Biochemist: The target is the 2'-5' RNA ligase from Cyclonatronum: MKPVKNLYYIAILTDPKSAETITGFKHEMQARFGAKHALKSPPHFTLQMPFRALETDEQHIGILLTDFAASQESFMINLNGFGCFPPRVIFVRPENPEPVRQLHQALKPFLRQMPGIHPSNIPDRINPHCTIATRDLSADVFPQAWDAFKNRSYEASFVVSSVALLKHTGKLWKVHRDFHFKGG

The starting minibinder is: MKKNKGNYTEEELYQLAGKLQDKFDGDDTLEFLPELIEEMKEWLKKDYGLDDESADYVVKYFRILMMSI

Predicted structure:
Amino acid sequence: MKPVKNLYYIAILTDPKSAETITGFKHEMQARFGAKHALKSPPHFTLQMPFRALETDEQHIGILLTDFAASQESFMINLNGFGCFPPRVIFVRPENPEPVRQLHQALKPFLRQMPGIHPSNIPDRINPHCTIATRDLSADVFPQAWDAFKNRSYEASFVVSSVALLKHTGKLWKVHRDFHFKGG
Amino acid sequence: MKKNKGNYTEEELYQLAGKLQDKFDGDDTLEFLPELIEEMKEWLKKDYGLDDESADYVVKYFRILMMSI
């Protein structure tokens, strides 16, 4: 019998109110520009790109994330406007990315212990962003999509008090577990 | 004559990172392994004439695209 592998990623999530608004931006991307790929995940800031791990190793990943989260303090994220990574990514911009970068730096030693994460796939330094379009936003359409968002106003604030392990269902990403920070 | 970073605009290198993603990660299930890095760089050099430095740059930018889920 072949061992079962699942596909995961690690992220922080937005608060529910911001998630509703940001999901609305993803629906606008689909309706106006045909880009629907970003709808496969909830609004988030990626800490670790997707990796495959054995289903039997999921408990160990959970222990590591529990231990990591227990040492972390809650912090505020302020969202302000939009950015892009040409040729296909548009995102909501964190005005204050440094706390997210600090969280990622603290996470790296735990990522190195996780089964299924290859060391070369652990980023040295992240560029925090909350994606609203990726992959299926075509290069031909990208300029029009970016023009619709580049000067658009959007502001929100929320407290981050957990990290999440997301798991691919075969069709989309679902939050599998939340790992709460100290006092959170 | 192979091109180098000086012959490519930054925008052209970004576009190549998109093409790299289309070729290697079109269904968002790619497990990014070290041996694929070399395959990606060889493809960029062969098909687009990039030198080592430009190929490294494109792969590095591709990693940013992979963090956009």

Structural biologist: Every structure and binding outcome here is computed, and none is measured.

Biochemist: The first candidate carries p.Tyr61Asp, in the binder's third helix. What happens?

Structural biologist: It is a far poorer predicted binder. Tyrosine lies against target Phe85 and Pro86 and hydrogen-bonds to the Pro86 backbone, whereas aspartate makes no lasting contact. A short, charged side chain probably cannot cover this nonpolar patch.

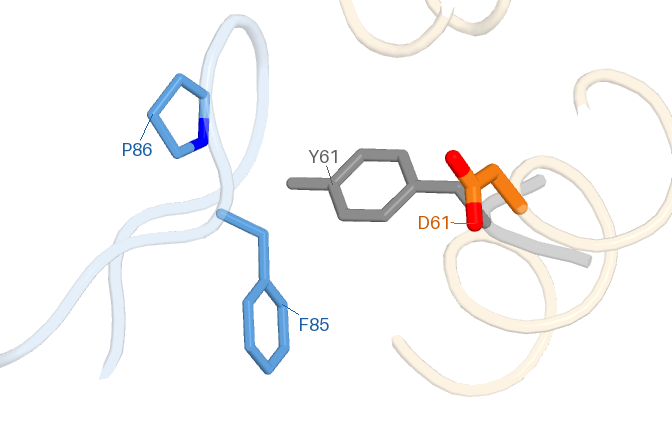
The change p.Tyr61Asp beside target Phe85 and Pro86, with the old side chain gray, the new one orange and target residues blue. In every panel, a dashed line is a polar contact in that particular model; the discussion ignores those that don't recur across predictions.

Biochemist: What about p.Gly26Asp, in the loop after the first helix?

Structural biologist: That is predicted to strengthen binding, and the candidate becomes the parent sequence. Neither residue holds a contact with the target, though binder Asp28 gains a hydrogen bond to target His168. Replacing flexible glycine may steady the loop.

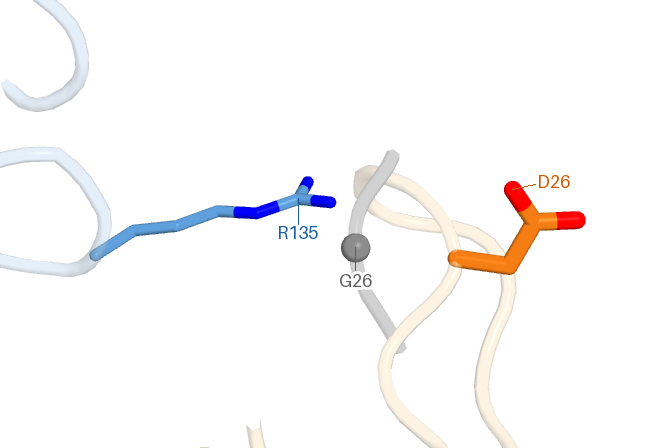
The change p.Gly26Asp near target Arg135.

Biochemist: And p.Thr29Val, further along that loop?

Structural biologist: Binding is predicted to weaken. Valine rests against target Leu7 and Pro50, but threonine's backbone hydrogen bond to target Arg52 disappears, as does binder Asp27's salt bridge to target Lys40. Removing the hydroxyl may alter how the loop sits.

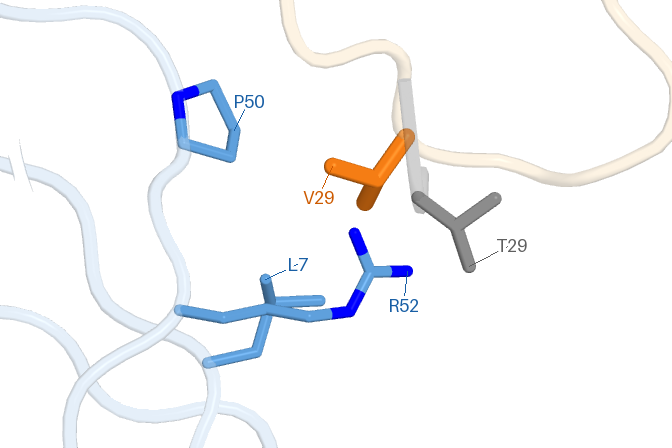
The change p.Thr29Val with target Leu7, Pro50 and Arg52.

Biochemist: How does p.Tyr14Leu fare in the first helix?

Structural biologist: Predicted binding is about the same, so the parent sequence stays. Tyrosine leans on target Pro86, while leucine only grazes Pro86 and Pro87. The ring's contact seems dispensable.

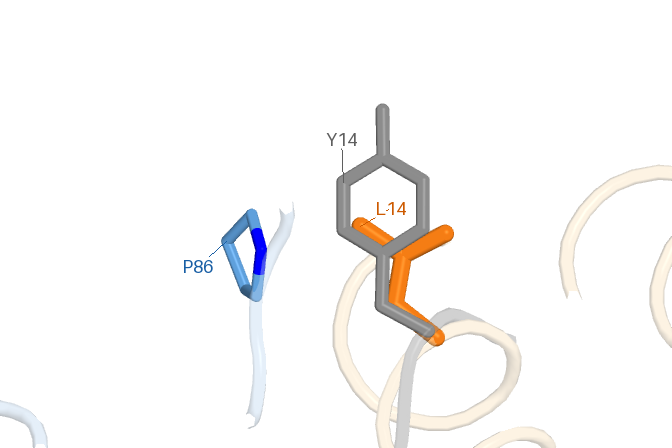
The change p.Tyr14Leu beside target Pro86.

Biochemist: What does p.Ile69Val do at the binder's C-terminus?

Structural biologist: It leaves predicted binding essentially unchanged. Isoleucine nestles among target Tyr9, Thr46, Pro50 and Trp173, with a backbone hydrogen bond to Ser41. Valine keeps all of these except Thr46, so a slightly smaller hydrophobic group appears sufficient.

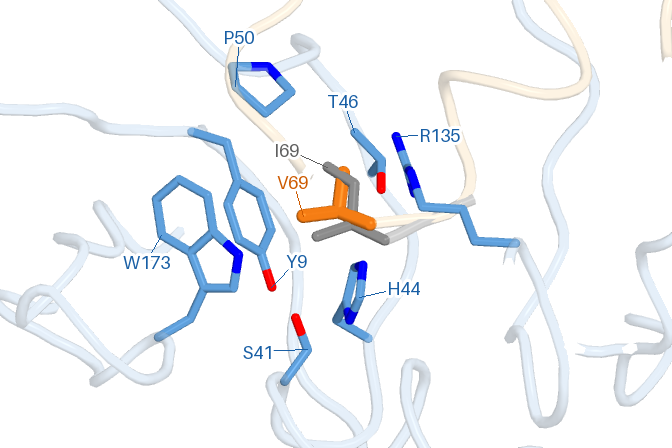
The change p.Ile69Val among target Tyr9, Ser41, Thr46, Pro50 and Trp173.

Biochemist: And p.Ile69Ser?

Structural biologist: This candidate is a poorer predicted binder than the parent sequence. Serine retains target Tyr9 and the backbone bond to Ser41, but loses Thr46, Pro50 and Trp173. It is probably too small and polar to fill the space.

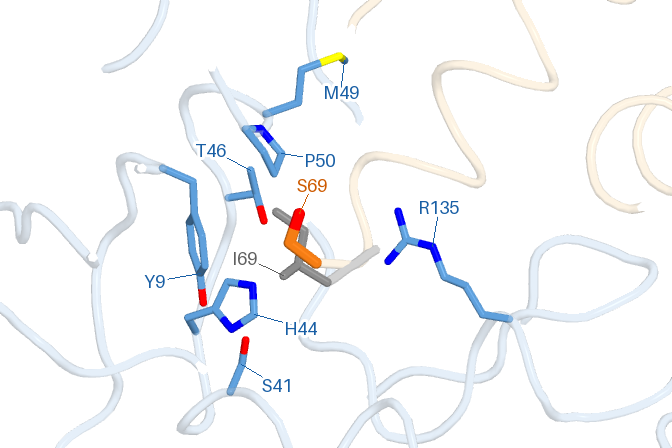
The change p.Ile69Ser among target Tyr9, Ser41, Thr46 and Pro50.

Biochemist: What about p.Ile69Asp?

Structural biologist: It is predicted to weaken binding greatly. Aspartate only brushes the target residues around it, and even the bond to Ser41 goes. Binder Met67 also loses target Ile126. Placing a carboxylate where isoleucine meets nonpolar groups likely costs water contacts with little in return.

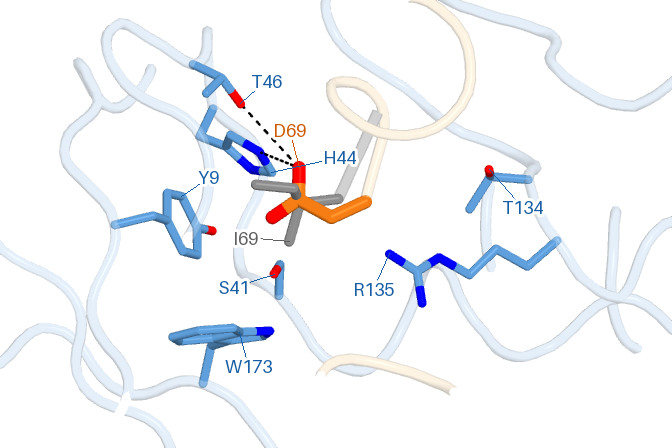
The change p.Ile69Asp among target Tyr9, Ser41, Thr46 and Trp173.

Biochemist: Back in the first helix, what comes of p.Tyr14Phe?

Structural biologist: Predicted binding holds level. Phenylalanine sits on target Pro86 as tyrosine does, suggesting that the hydroxyl adds little. The parent sequence keeps tyrosine.

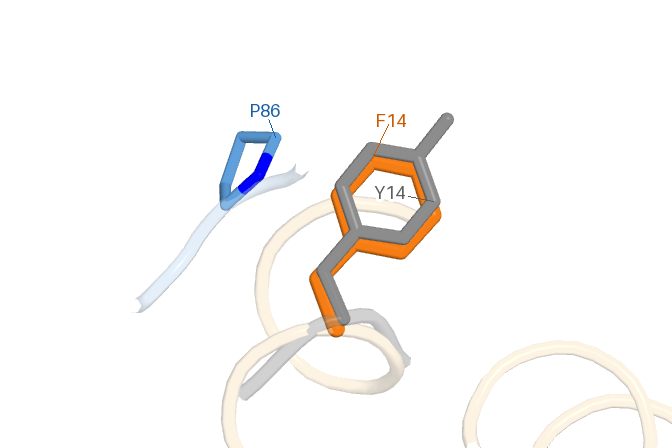
The change p.Tyr14Phe beside target Pro86.

Biochemist: The next candidate has p.Pro34Leu, in the second helix.

Structural biologist: It is a much poorer predicted binder. Proline fits against target His118 and Ser120, while leucine merely skims Asn121. The binder shifts on the target, and its Asp28 and Thr29 lose hydrogen bonds to target His37, His168 and Arg52. Proline's compact, rigid ring may help position the preceding loop.

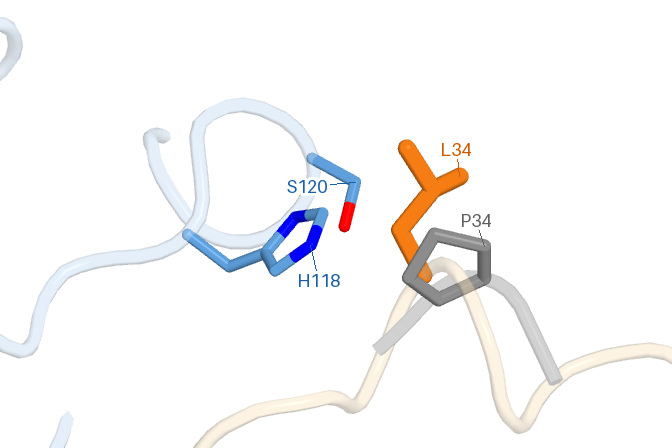
The change p.Pro34Leu with target His118 and Ser120.

Biochemist: What does p.Asp26Gln do?

Structural biologist: It makes no real difference to predicted binding, and Asp26 stays. Glutamine has no stable target contact either, and binder Asp28 loses its bond to target His168. The earlier gain therefore seems to need neither that bond nor a negative charge, which fits a benefit from replacing glycine.

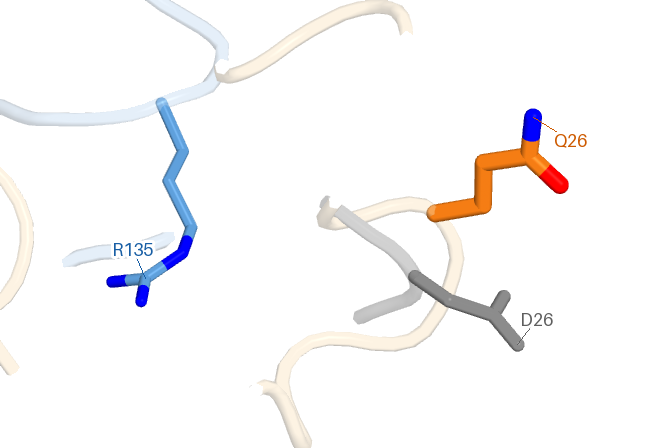
The change p.Asp26Gln near target Arg135.

Biochemist: And p.Leu65His, in the third helix?

Structural biologist: The change is predicted to weaken binding. Histidine keeps leucine's contact with target Phe85 and adds a hydrogen bond to Asn127. However, binder Ile64 loses Phe85, and binder Met67 loses its packing and backbone bond with target Thr46. The polar ring may unsettle its neighbours.

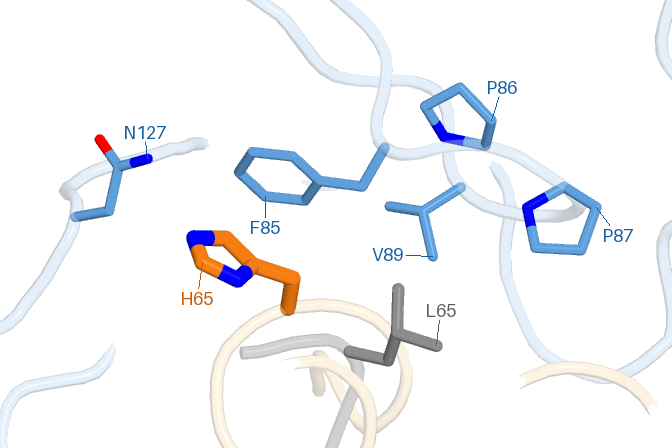
The change p.Leu65His with target Phe85, Pro86, Pro87, Val89 and Asn127.

Biochemist: How about p.Asp25Ile, in the loop after the first helix?

Structural biologist: This is a better predicted binder, and it becomes the parent sequence, retaining Asp26. Aspartate's salt bridge with target Arg135 gives way to a hydrogen bond from isoleucine's backbone. Binder Gln15 now meets target Pro87, and the backbones of binder Gly18 and Asp27 bond to target Arg88 and His37. Some other loop contacts go, but the branched side chain may favor a better overall fit.

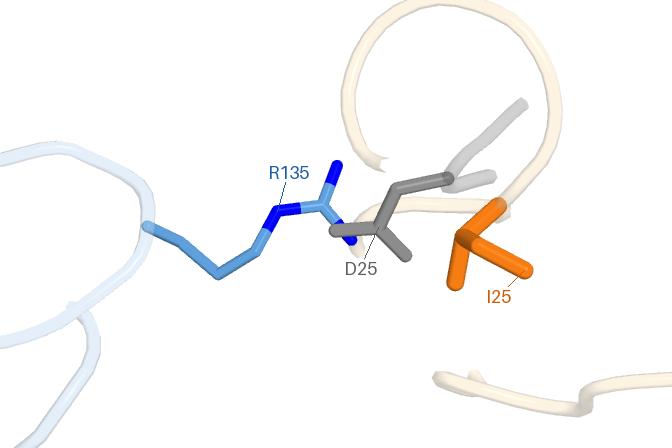
The change p.Asp25Ile beside target Arg135.

Biochemist: What happens with p.Tyr61Ser?

Structural biologist: Predicted binding weakens. Serine loses both the packing against target Pro86 and the hydrogen bond to its backbone. Since an uncharged replacement also does worse, tyrosine's bulk and reach probably matter.

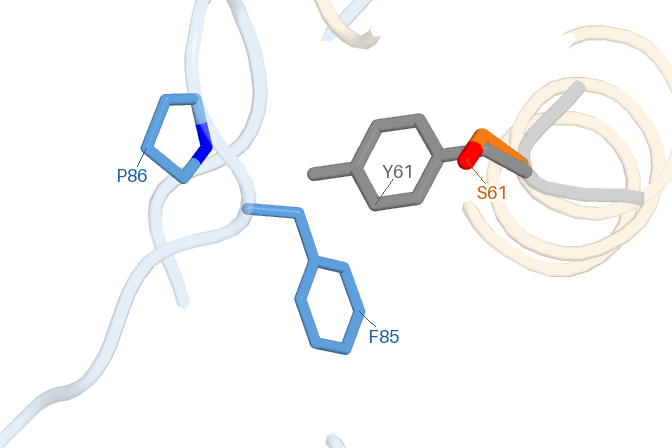
The change p.Tyr61Ser beside target Phe85 and Pro86.

Biochemist: And p.Asp27Glu, in the acidic loop?

Structural biologist: Predicted binding is comparable, so Asp27 remains. Both residues make a backbone bond to target His37. Glutamate trades the salt bridge with target Arg135 for packing against His37 and Arg135, and approaches the like-charged target Asp136. Binder Asp22 gains a bridge to Arg135, perhaps compensating.

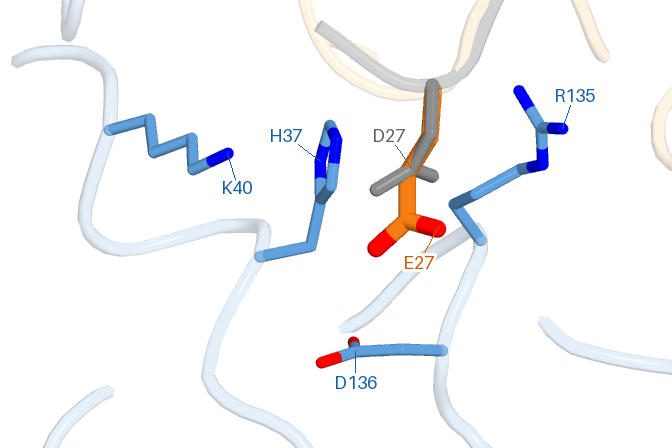
The change p.Asp27Glu with target His37, Lys40, Arg135 and Asp136.

Biochemist: What about p.Gln15Val, in the first helix?

Structural biologist: The candidate is neither a better nor a poorer predicted binder. Glutamine rests on target Pro87 and valine hardly reaches it, so that contact appears to contribute little.

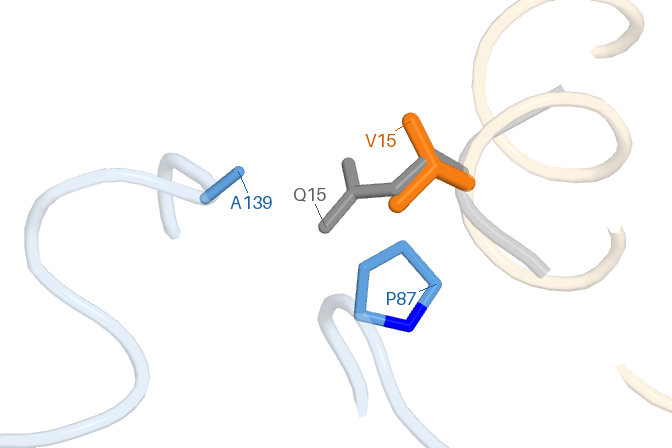
The change p.Gln15Val near target Pro87 and Ala139.

Biochemist: And p.Gln15Ser?

Structural biologist: Predicted binding again stays about level with the parent sequence. Serine also makes only glancing contact with target Pro87, so the position seems to accept short side chains, polar or not.

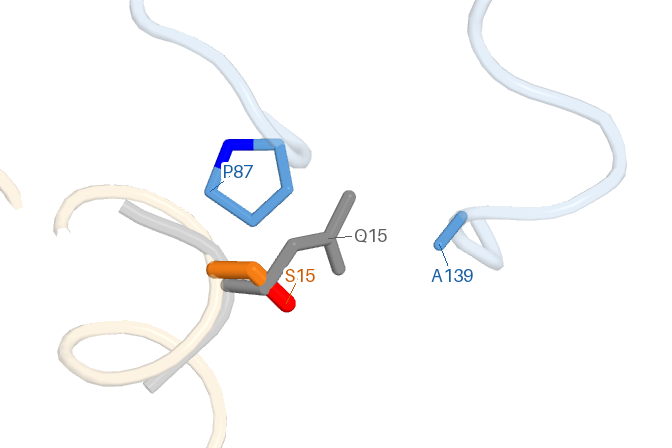
The change p.Gln15Ser near target Pro87 and Ala139.

Biochemist: What does p.Glu12Gln do in the same helix?

Structural biologist: It has no appreciable effect on predicted binding. Neither residue engages the target consistently, and the charge seems unimportant.

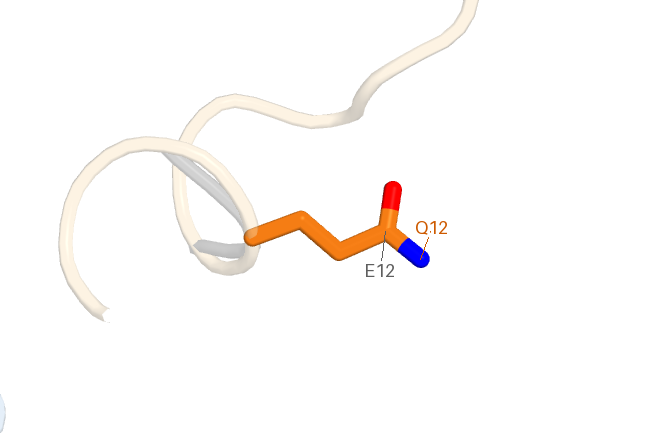
The change p.Glu12Gln, with no target residue close enough to be drawn.

Biochemist: Which candidate is best overall?

Structural biologist: The one combining p.Gly26Asp and p.Asp25Ile. It is a better predicted binder than the starting design, and its interface is modelled with confidence: MKKNKGNYTEEELYQLAGKLQDKFIDDDTLEFLPELIEEMKEWLKKDYGLDDESADYVVKYFRILMMSI

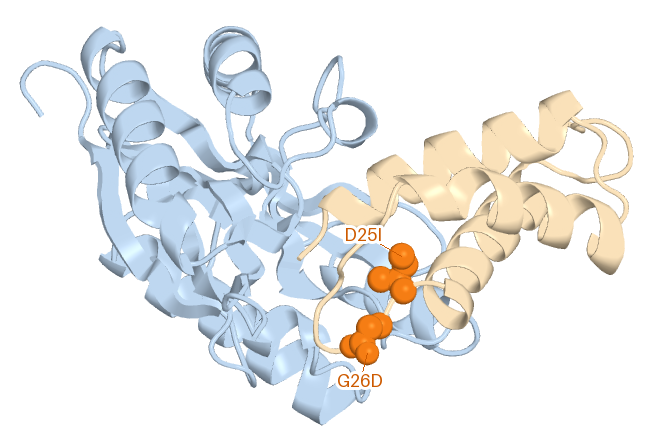
The final complex, with the target pale blue, the binder pale orange and the side chains changed from the start as orange spheres.

Biochemist: So what does this target want from a binder?

Structural biologist: The predictions favor tyrosine at binder position 61, reaching target Pro86, and proline at 34, against target His118. At 69 they favor a branched hydrophobic residue, isoleucine or valine, among target Tyr9, Pro50 and Trp173. Leucine is preferred to histidine at 65, and threonine to valine at 29.

In the loop near target Arg135, they favor isoleucine over aspartate at binder position 25, and aspartate or glutamine in place of glycine at 26. Binder positions 12, 14, 15 and 27 tolerate the changes tried. The model also has binder Asp22 pairing with target Arg88, Asp28 with target Lys40, and Met67 lying against target Thr46 and Met49, though no candidate changes those residues.

The predictions argue against short polar residues at binder positions 61 and 69, especially aspartate, and against leucine at 34. They also caution against judging a change by one hydrogen bond or salt bridge, since the neighbouring contacts can move with it.